Nanobody design against a bacterial NADPH-dependent FMN reductase-like domain-containing protein

Target sequence: MQFLMFAASLQQNSVNKKLINLAAKLTKNAGHEADLADFNEFDLPLYNADIQNQGFPSNVTHFITRMQKAKGLIISSPEYNFSMPGTLKNLIDWVSRVSPMPWQKQNILLLSASPSLVGGNRGLWCTRIPLECCGALVYPDMFSLASANQAFADDGQLHDAQLQTRLTNTLNGFFSLVEKLST

Starting nanobody, numbered sequentially along the chain: QVQLQESGGGLVQAGDSLRLSCAASGRTDDIYFTGWFRQAPGKEREFVAGIRWNNGATHYADFVKGRFTISRDNVKNTVYLQMNSLKPEDTAVYYCAAVELVFDADDPSEYDYWGQGTQVTVSS

The predicted pose of the binder on its target:
């Protein structure tokens, strides 16, 4: 199965980029395909109905085209002010203007990495709301990586073998559910 | 490059059921949405129901209200419209249409491929 995977971060040295890169490697090791994208590929103006009336931005088309080829999305998102980044919310908003709703029945796994002790978990709970409101199937088991500035070894794996196993199990649980929903 | 063939139309009585089929052939690897439209004499073509190929997400016109069900057989590349509790006002030519990406499923101008249509006639 193919999964569209990205970090919702524009920063070059983002811990969420490190996390989604590890998740992509684990996805391939599980026998699935990873469509790993840079979030800059989905850069969009702030949603404005006047812009929409002149036509959808091409990056809305690019995102939906890749989403349609995937069986699910895996998103690693930073937490900003107890919530998702404004750029991720803006992507959700633009895509939601397409009819019928492209988010409907979309399988989504949410990950987060943060230097904090909570690892961005609060932001992930807030991110569920707009996605589920639009009809997405957000996987109940999310993964939050605390102290992420110190969590990655040079090879991109996690220093903590128990956290590495938890991430692997979360991904495999998601893949198993998506496979059952696809048959 | 994509060909759509409708079948299953006919003459039925009010309250009857029909199942329409839309078989897709040719280069279907870039098709991800199928919609059914209908056109009654003297009226404009109107959206009935649509389905996304990737996950089976469905969209229905308000007038359908649980009477019609759209489904897809991924193996056969065939989309079905099950029409139950048919009324005389459902009399129309039914067209299937397909496109890679739809921004407004109700807008017939967004669809790249069209079938020839199949007549459904519902007598009172």
């Amino acid at each position: 199965m193919q999964f569209l995977m990205f970090a919702a971060s524009l920063q070059q040295n983002s811990v969420n980029k490190k996390l989604i890169n590890l998740a992509a490697k684990l996805t391939k090791n599980a026998g699935h395909e990873a469509d790993l994208a840079d979030f800059n590929e989905f850069d969009l103006p702030l949603y404005n109905a006047d812009i929409q009336n002149q036509g959808f931005p091409s990056n809305v088309t690019h995102f939906i085209t890749r989403m349609q080829k995937a069986k699910g999305l895996i998103i690693s998102s930073p937490e900003y002010n107890f919530s998702m980044p404004g750029t991720l919310k803006n992507l959700i908003d633009w895509v939601s203007r397409v009819s019928p709703m492209p988010w409907q029945k979309q399988n989504i796994l949410l990950l987060s990495a943060s230097p904090s002790l909570v690892g961005g978990n609060r932001g992930l709970w807030c991110t569920r709301i707009p996605l589920e409101c639009c009809g997405a199937l957000v996987y109940p088991d999310m993964f939050s990586l605390a102290s992420a500035n110190q969590a990655f070894a040079d090879d991109g794996q996690l220093h903590d073998a128990q956290l590495q196993t938890r991430l692997t199990n979360t991904l495999n649980g998601f893949f198993s559910l998506v496979e059952k929903l696809s048959t | 490059q994509v060909q759509l063939q409708e079948s299953g139309g006919g003459l039925v009585q009010a309250g009857d059921s029909l199942r329409l089929s839309c078989a897709a052939s040719g280069r279907t690897d870039d098709i991800y949405f199928t919609g059914w439209f209908r056109q009654a004499p003297g009226k404009e073509r109107e959206f009935v129901a649509g389905i996304r190929w990737n996950n089976g997400a469905t969209h229905y016109a308000d007038f359908v209200k649980g009477r019609f069900t759209i489904s897809r057989d991924n193996v056969k590349n065939t989309v079905y419209l099950q029409m139950n509790s048919l009324k005389p006002e459902d009399t129309a030519v039914y067209y299937c249409a397909a496109v890679e990406l739809v921004f407004d499923a109700d807008d017939p101008s967004e669809y790249d491929y069209w079938g020839q249509g199949t007549q459904v006639t519902v007598s009172s």

All structures here are computed, and each outcome reflects how a predicted interface scores rather than a measurement.

The first design changes G to T at position 56, A to V at 57 and F to Y at 103, and it ranks lower than the starting nanobody. In CDR2, T56 only grazes target K105, as glycine did, while V57 adds K105 to its contact with target Q104. In CDR3, Y103 still lies against target F56 and V98 but now hydrogen bonds to T61. Binder R52 loses its packing against target P100. That loss may outweigh the gains, though the three mutations cannot be separated.

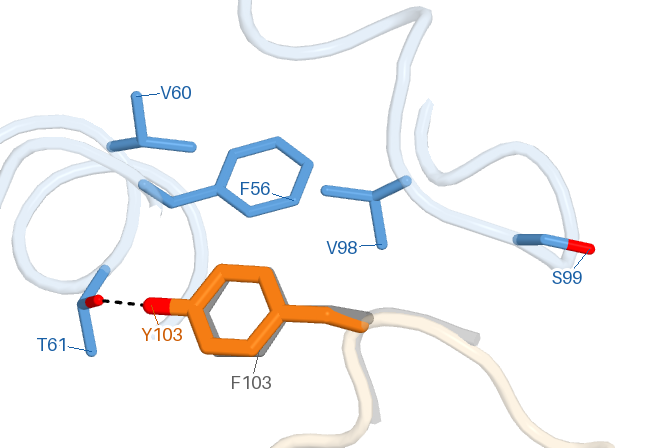
F to Y at binder position 103 near target F56, T61, V98 and S99, with the old side chain gray, the new one orange and target residues blue. In every panel, a dashed line is a polar contact in that particular model; the description keeps to bonds found in a majority of the models.

Changing R to W at position 52 in CDR2 gives a design far inferior by the score. The arginine hydrogen bonds to the backbone of target P100 and rests against P100 and P102, whereas the variant has no reliable pose. A rigid indole probably cannot reproduce the reach and bonding geometry of arginine.

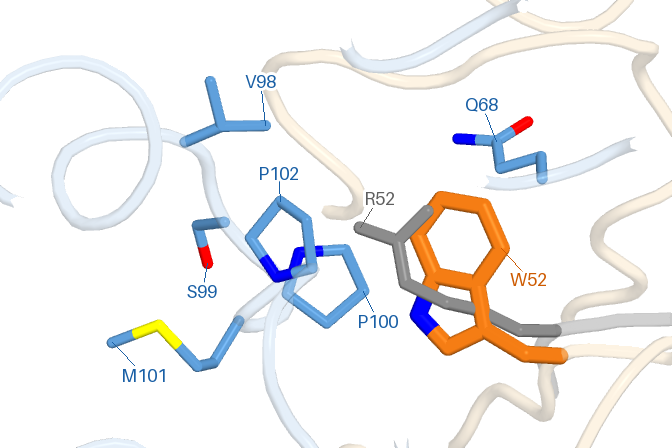
R to W at binder position 52, near target P100 and P102.

With D to W at position 104 in CDR3, the design ranks far lower. The aspartate only brushes target S99, so lost contacts hardly explain why the variant cannot be placed with confidence. The large ring may disturb the loop, whose neighboring residues 103 and 105 form backbone hydrogen bonds with target S99.

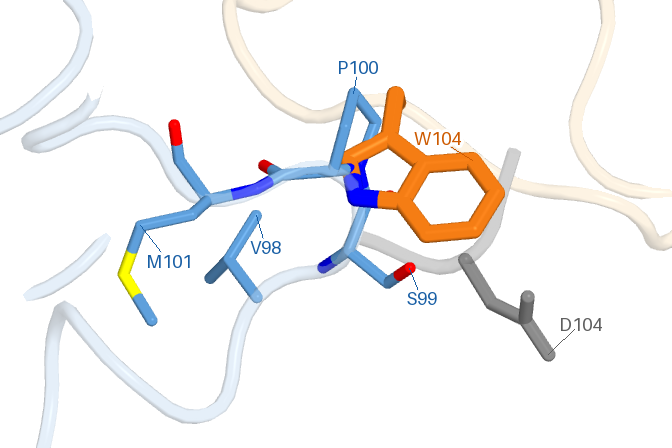
D to W at binder position 104, overlaid on the earlier pose near target V98, S99 and P100.

The mutation Y to W at position 32 in CDR1 leaves the ranking about level. Tyrosine lies against target Q68, and tryptophan extends that contact to K69. The helix surface seems to have room for a larger ring without rewarding it, and the starting nanobody remains the incumbent.

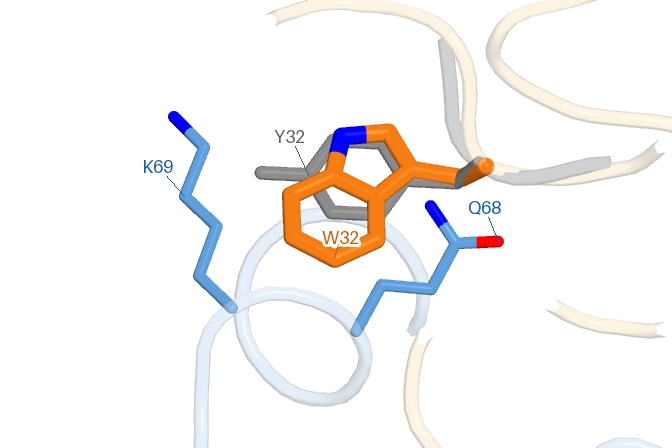
Y to W at binder position 32, beside target Q68 and K69.

A design with N to T at position 55 in CDR2 ranks higher and becomes the incumbent. Asparagine hydrogen bonds to the backbone of target Q104 and touches K105. Threonine gives up the bond but sits against both K105 and Q106, and binder Y32 now reaches target K69. A compact, branched side chain may fit this loop well enough to make up for the missing bond.

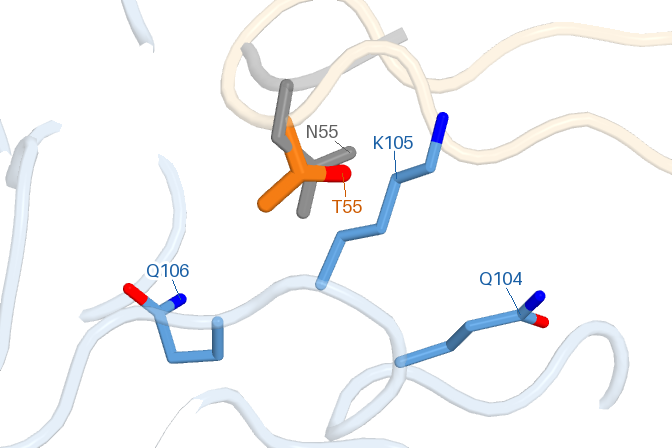
N to T at binder position 55, beside target Q104, K105 and Q106.

Combining T to I at position 55, L to A at 101 and F to L at 103 ranks far below the incumbent. No dependable pose emerges. In the incumbent, T55 meets target K105 and Q106, L101 covers target T61 and I64, and F103 meets target F56, T61 and V98. Shrinking both CDR3 residues may strip away too much nonpolar surface, but the change at 55 could also contribute.

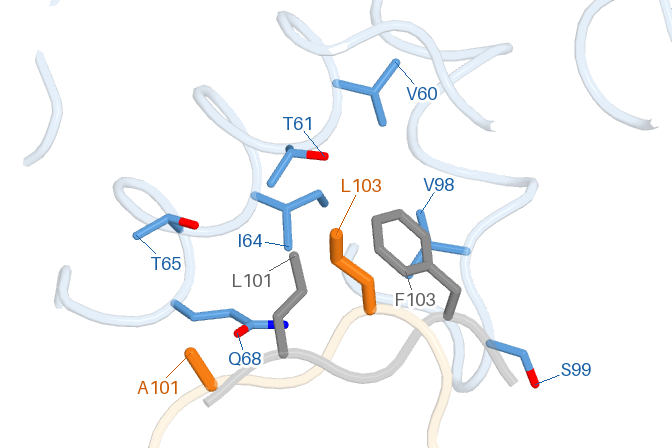
F to L at binder position 103 and L to A at 101, near target T61, I64 and V98.

Next come Y to L at position 32, G to Y at 56 and L to R at 101, which together are far inferior by the score. The predicted placement is uncertain. The mutations remove the ring beside target Q68 and K69, add bulk where glycine skims target K105, and bring a charge to target T61 and I64. Any of these could be responsible.

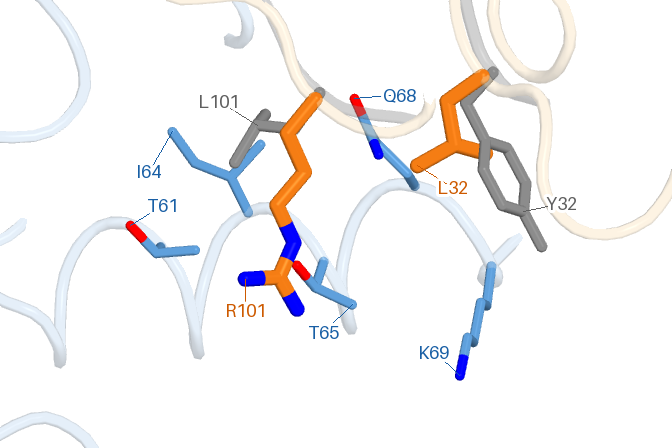
L to R at binder position 101 and Y to L at 32, overlaid on the earlier pose near target T61, I64, Q68 and K69.

Three adjacent CDR3 mutations, V to I at position 102, F to M at 103 and D to N at 104, give a superior score and a new incumbent. I102 stays on the fringe of target V98, S99 and P100, like valine before it. M103 keeps phenylalanine's contacts with target F56, T61 and V98 and adds I64. Positions 103 and 104 retain backbone hydrogen bonds with target S99, while binder R52 loses a bond to target Q68. Flexible methionine may fit the nonpolar patch more closely, although the gain belongs to the set.

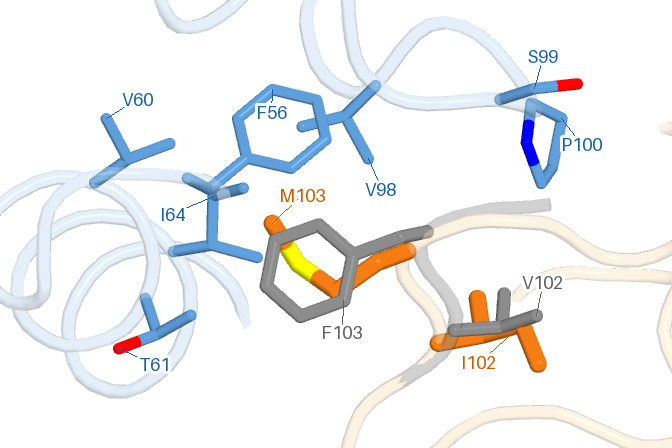
F to M at binder position 103 and V to I at 102, near target F56, I64, V98 and P100.

The design carrying Y to E at position 32, L to F at 101 and I to V at 102 ranks much lower. E32 keeps target Q68 but loses K69, F101 meets target T61 and I64 as leucine did, and V102 remains peripheral. Binder N54 gains a hydrogen bond to the backbone of target Q68, but binder E100 loses its backbone bond to that residue and M103 leaves target I64. One reading is that the bulkier ring at 101 displaces its neighbors.

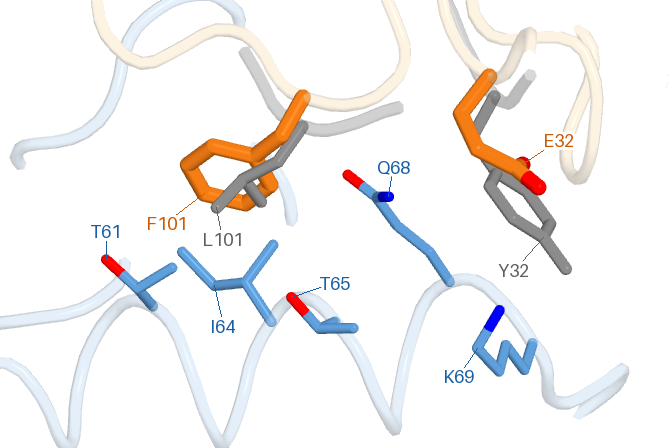
L to F at binder position 101 and Y to E at 32, near target T61, I64, Q68 and K69.

With A to T at position 57, M to L at 103 and D to K at 112, the design ranks higher and takes over as incumbent. T57 keeps alanine's contact with target Q104 and adds a hydrogen bond to its backbone. L103 holds target F56, V98 and the S99 backbone bond but lets go of T61 and I64. Neither residue at 112 contacts the target consistently. Binder T55 loses target Q106, and binder N104 loses its bond with target S99. The new bond from T57 is a plausible but unisolated source of the gain. Leucine at 103 is evidently acceptable in this setting, despite its part in an earlier low-ranking design.

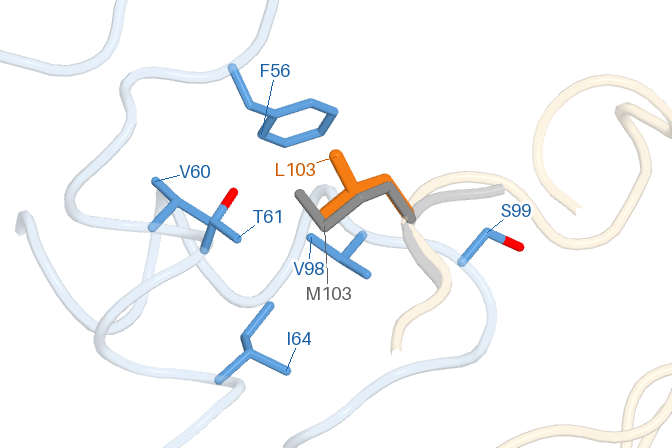
M to L at binder position 103, near target F56, T61, I64 and V98.

Mutating Y to G at position 32, R to A at 52 and T to I at 55 sends the design far down the ranking. It has no credible pose. The side chains that met target Q68, P100 and P102 are cut away, and the one beside target K105 loses its hydroxyl. The result fits an important role for R52, without singling it out.

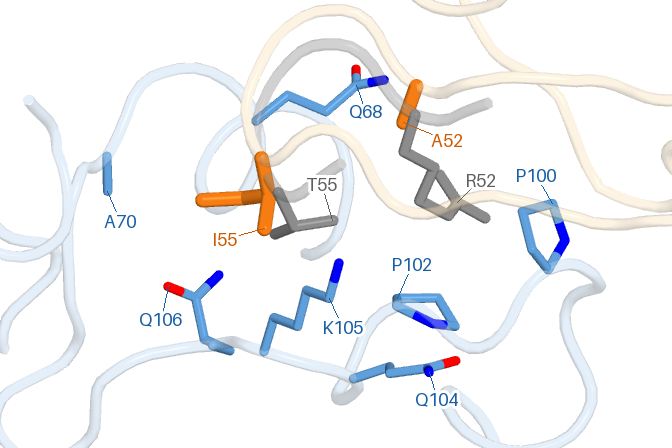
R to A at binder position 52 and T to I at 55, near target P100, P102 and K105.

A design with Y to L at position 32, H to F at 59 and L to Y at 103 is far inferior to the incumbent by the score. The original residues touch target Q68, P100, and the F56 and V98 pair, respectively, and the variant's placement is unresolved. Both designs with tyrosine at 103 rank lower, which hints that its hydroxyl suits the patch poorly, but both carry other mutations.

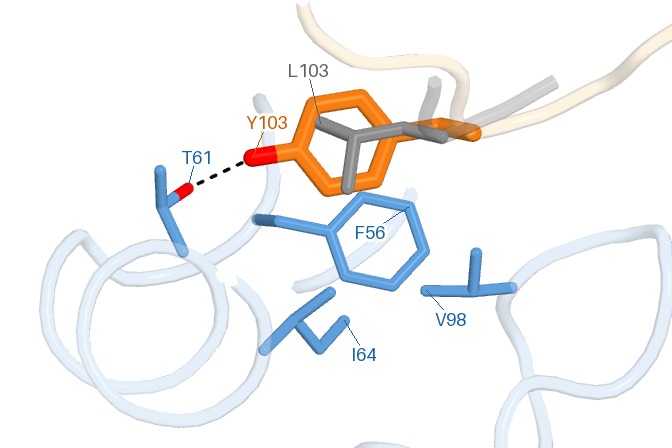
L to Y at binder position 103, near target F56, T61, I64 and V98.

On its own, L to S at position 103 ranks far lower. Leucine covers target F56 and V98, while the serine variant finds no settled pose. Serine could in principle keep the backbone bond with target S99, so the likely cause is the loss of a sizable nonpolar side chain.

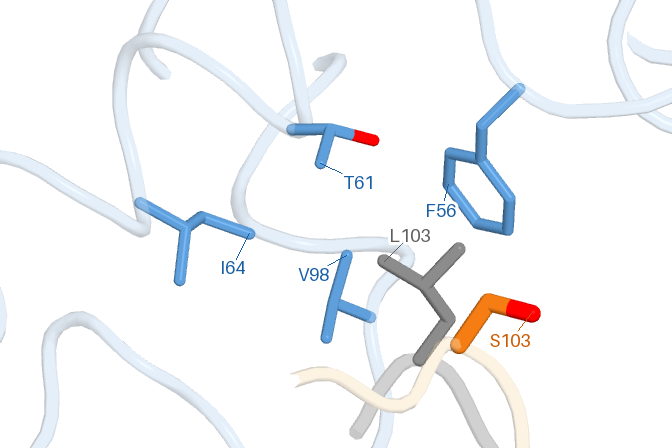
L to S at binder position 103, overlaid on the earlier pose near target F56, I64 and V98.

The single mutation L to P at position 101 is also far inferior by the score. Leucine spans T61, I64 and T65 on the target helix, but proline reaches only T61. A new salt bridge between binder E100 and target K69 does not compensate. The shorter reach probably matters, and proline may also constrain CDR3 unfavorably.

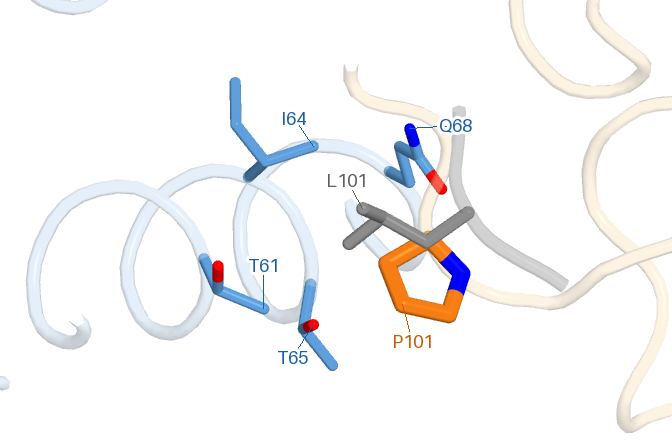
L to P at binder position 101, beside target T61, I64 and T65.

Together, Y to L at position 32, G to D at 56 and L to I at 103 rank far lower. L32 still meets target Q68, D56 only grazes target K105, and I103 keeps target F56, V98 and the S99 backbone bond. Binder R52 even gains a hydrogen bond to target Q68. These contacts do not explain the drop.

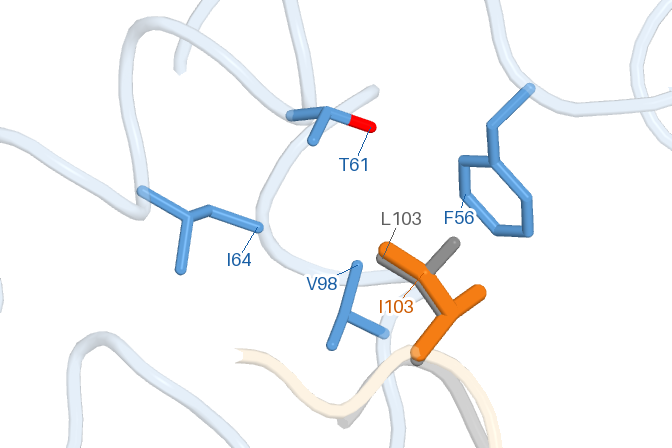
L to I at binder position 103, near target F56, T61, I64 and V98.

Changing F to M at position 33, E to N at 100 and N to D at 104 yields a much lower rank. No pose is trustworthy. In the incumbent, F33 rests on target P100, the E100 backbone bonds to target Q68, and N104 lightly touches target S99. Aromatic rings pair well with proline, so losing F33 is a reasonable suspect, though it is not tested alone.

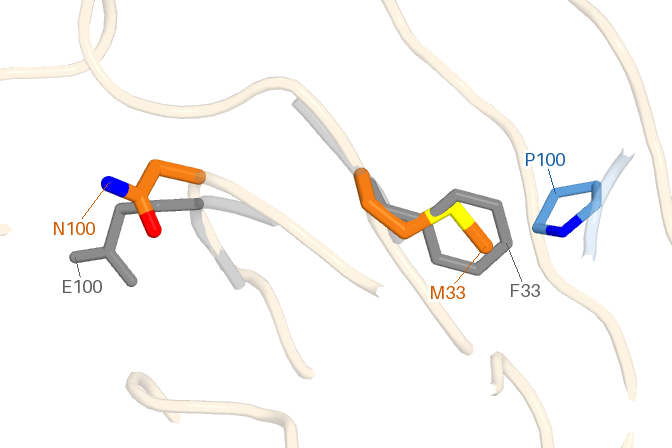
F to M at binder position 33 and E to N at 100, with target P100.

The best design overall is the last incumbent, which carries T55, T57, I102, L103, N104 and K112. It ranks far higher than the starting nanobody, and its predicted interface is moderately confident.

Final sequence: QVQLQESGGGLVQAGDSLRLSCAASGRTDDIYFTGWFRQAPGKEREFVAGIRWNTGTTHYADFVKGRFTISRDNVKNTVYLQMNSLKPEDTAVYYCAAVELILNADDPSEYKYWGQGTQVTVSS

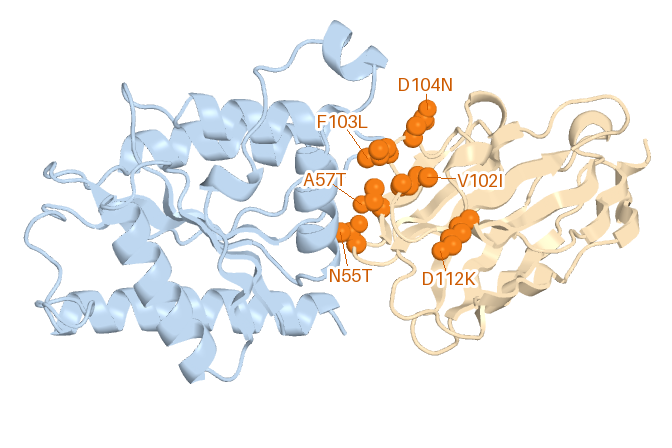
The final complex, with the target pale blue, the binder pale orange and side chains that differ from the start as orange spheres.

Against this target, the predictions favor nonpolar coverage from CDR3: leucine at binder position 101 along target T61, I64 and T65, and leucine or methionine at 103 against target F56 and V98. Backbone hydrogen bonds from binder 103 and 105 to target S99, and from binder 100 to target Q68, accompany that packing. Around target P100, the preferred designs keep binder R52, F33 and H59, with the arginine bonding to the target backbone. Small polar threonines at binder 55 and 57 appear to suit target K105 and Q104, and either tyrosine or tryptophan serves at binder 32 beside target Q68.

The clearest things to avoid in these predictions are tryptophan at binder 52 or 104, proline at 101 and serine at 103. Replacing binder G56 or removing the ring at 32 also goes with lower ranks, although only in combination with other mutations.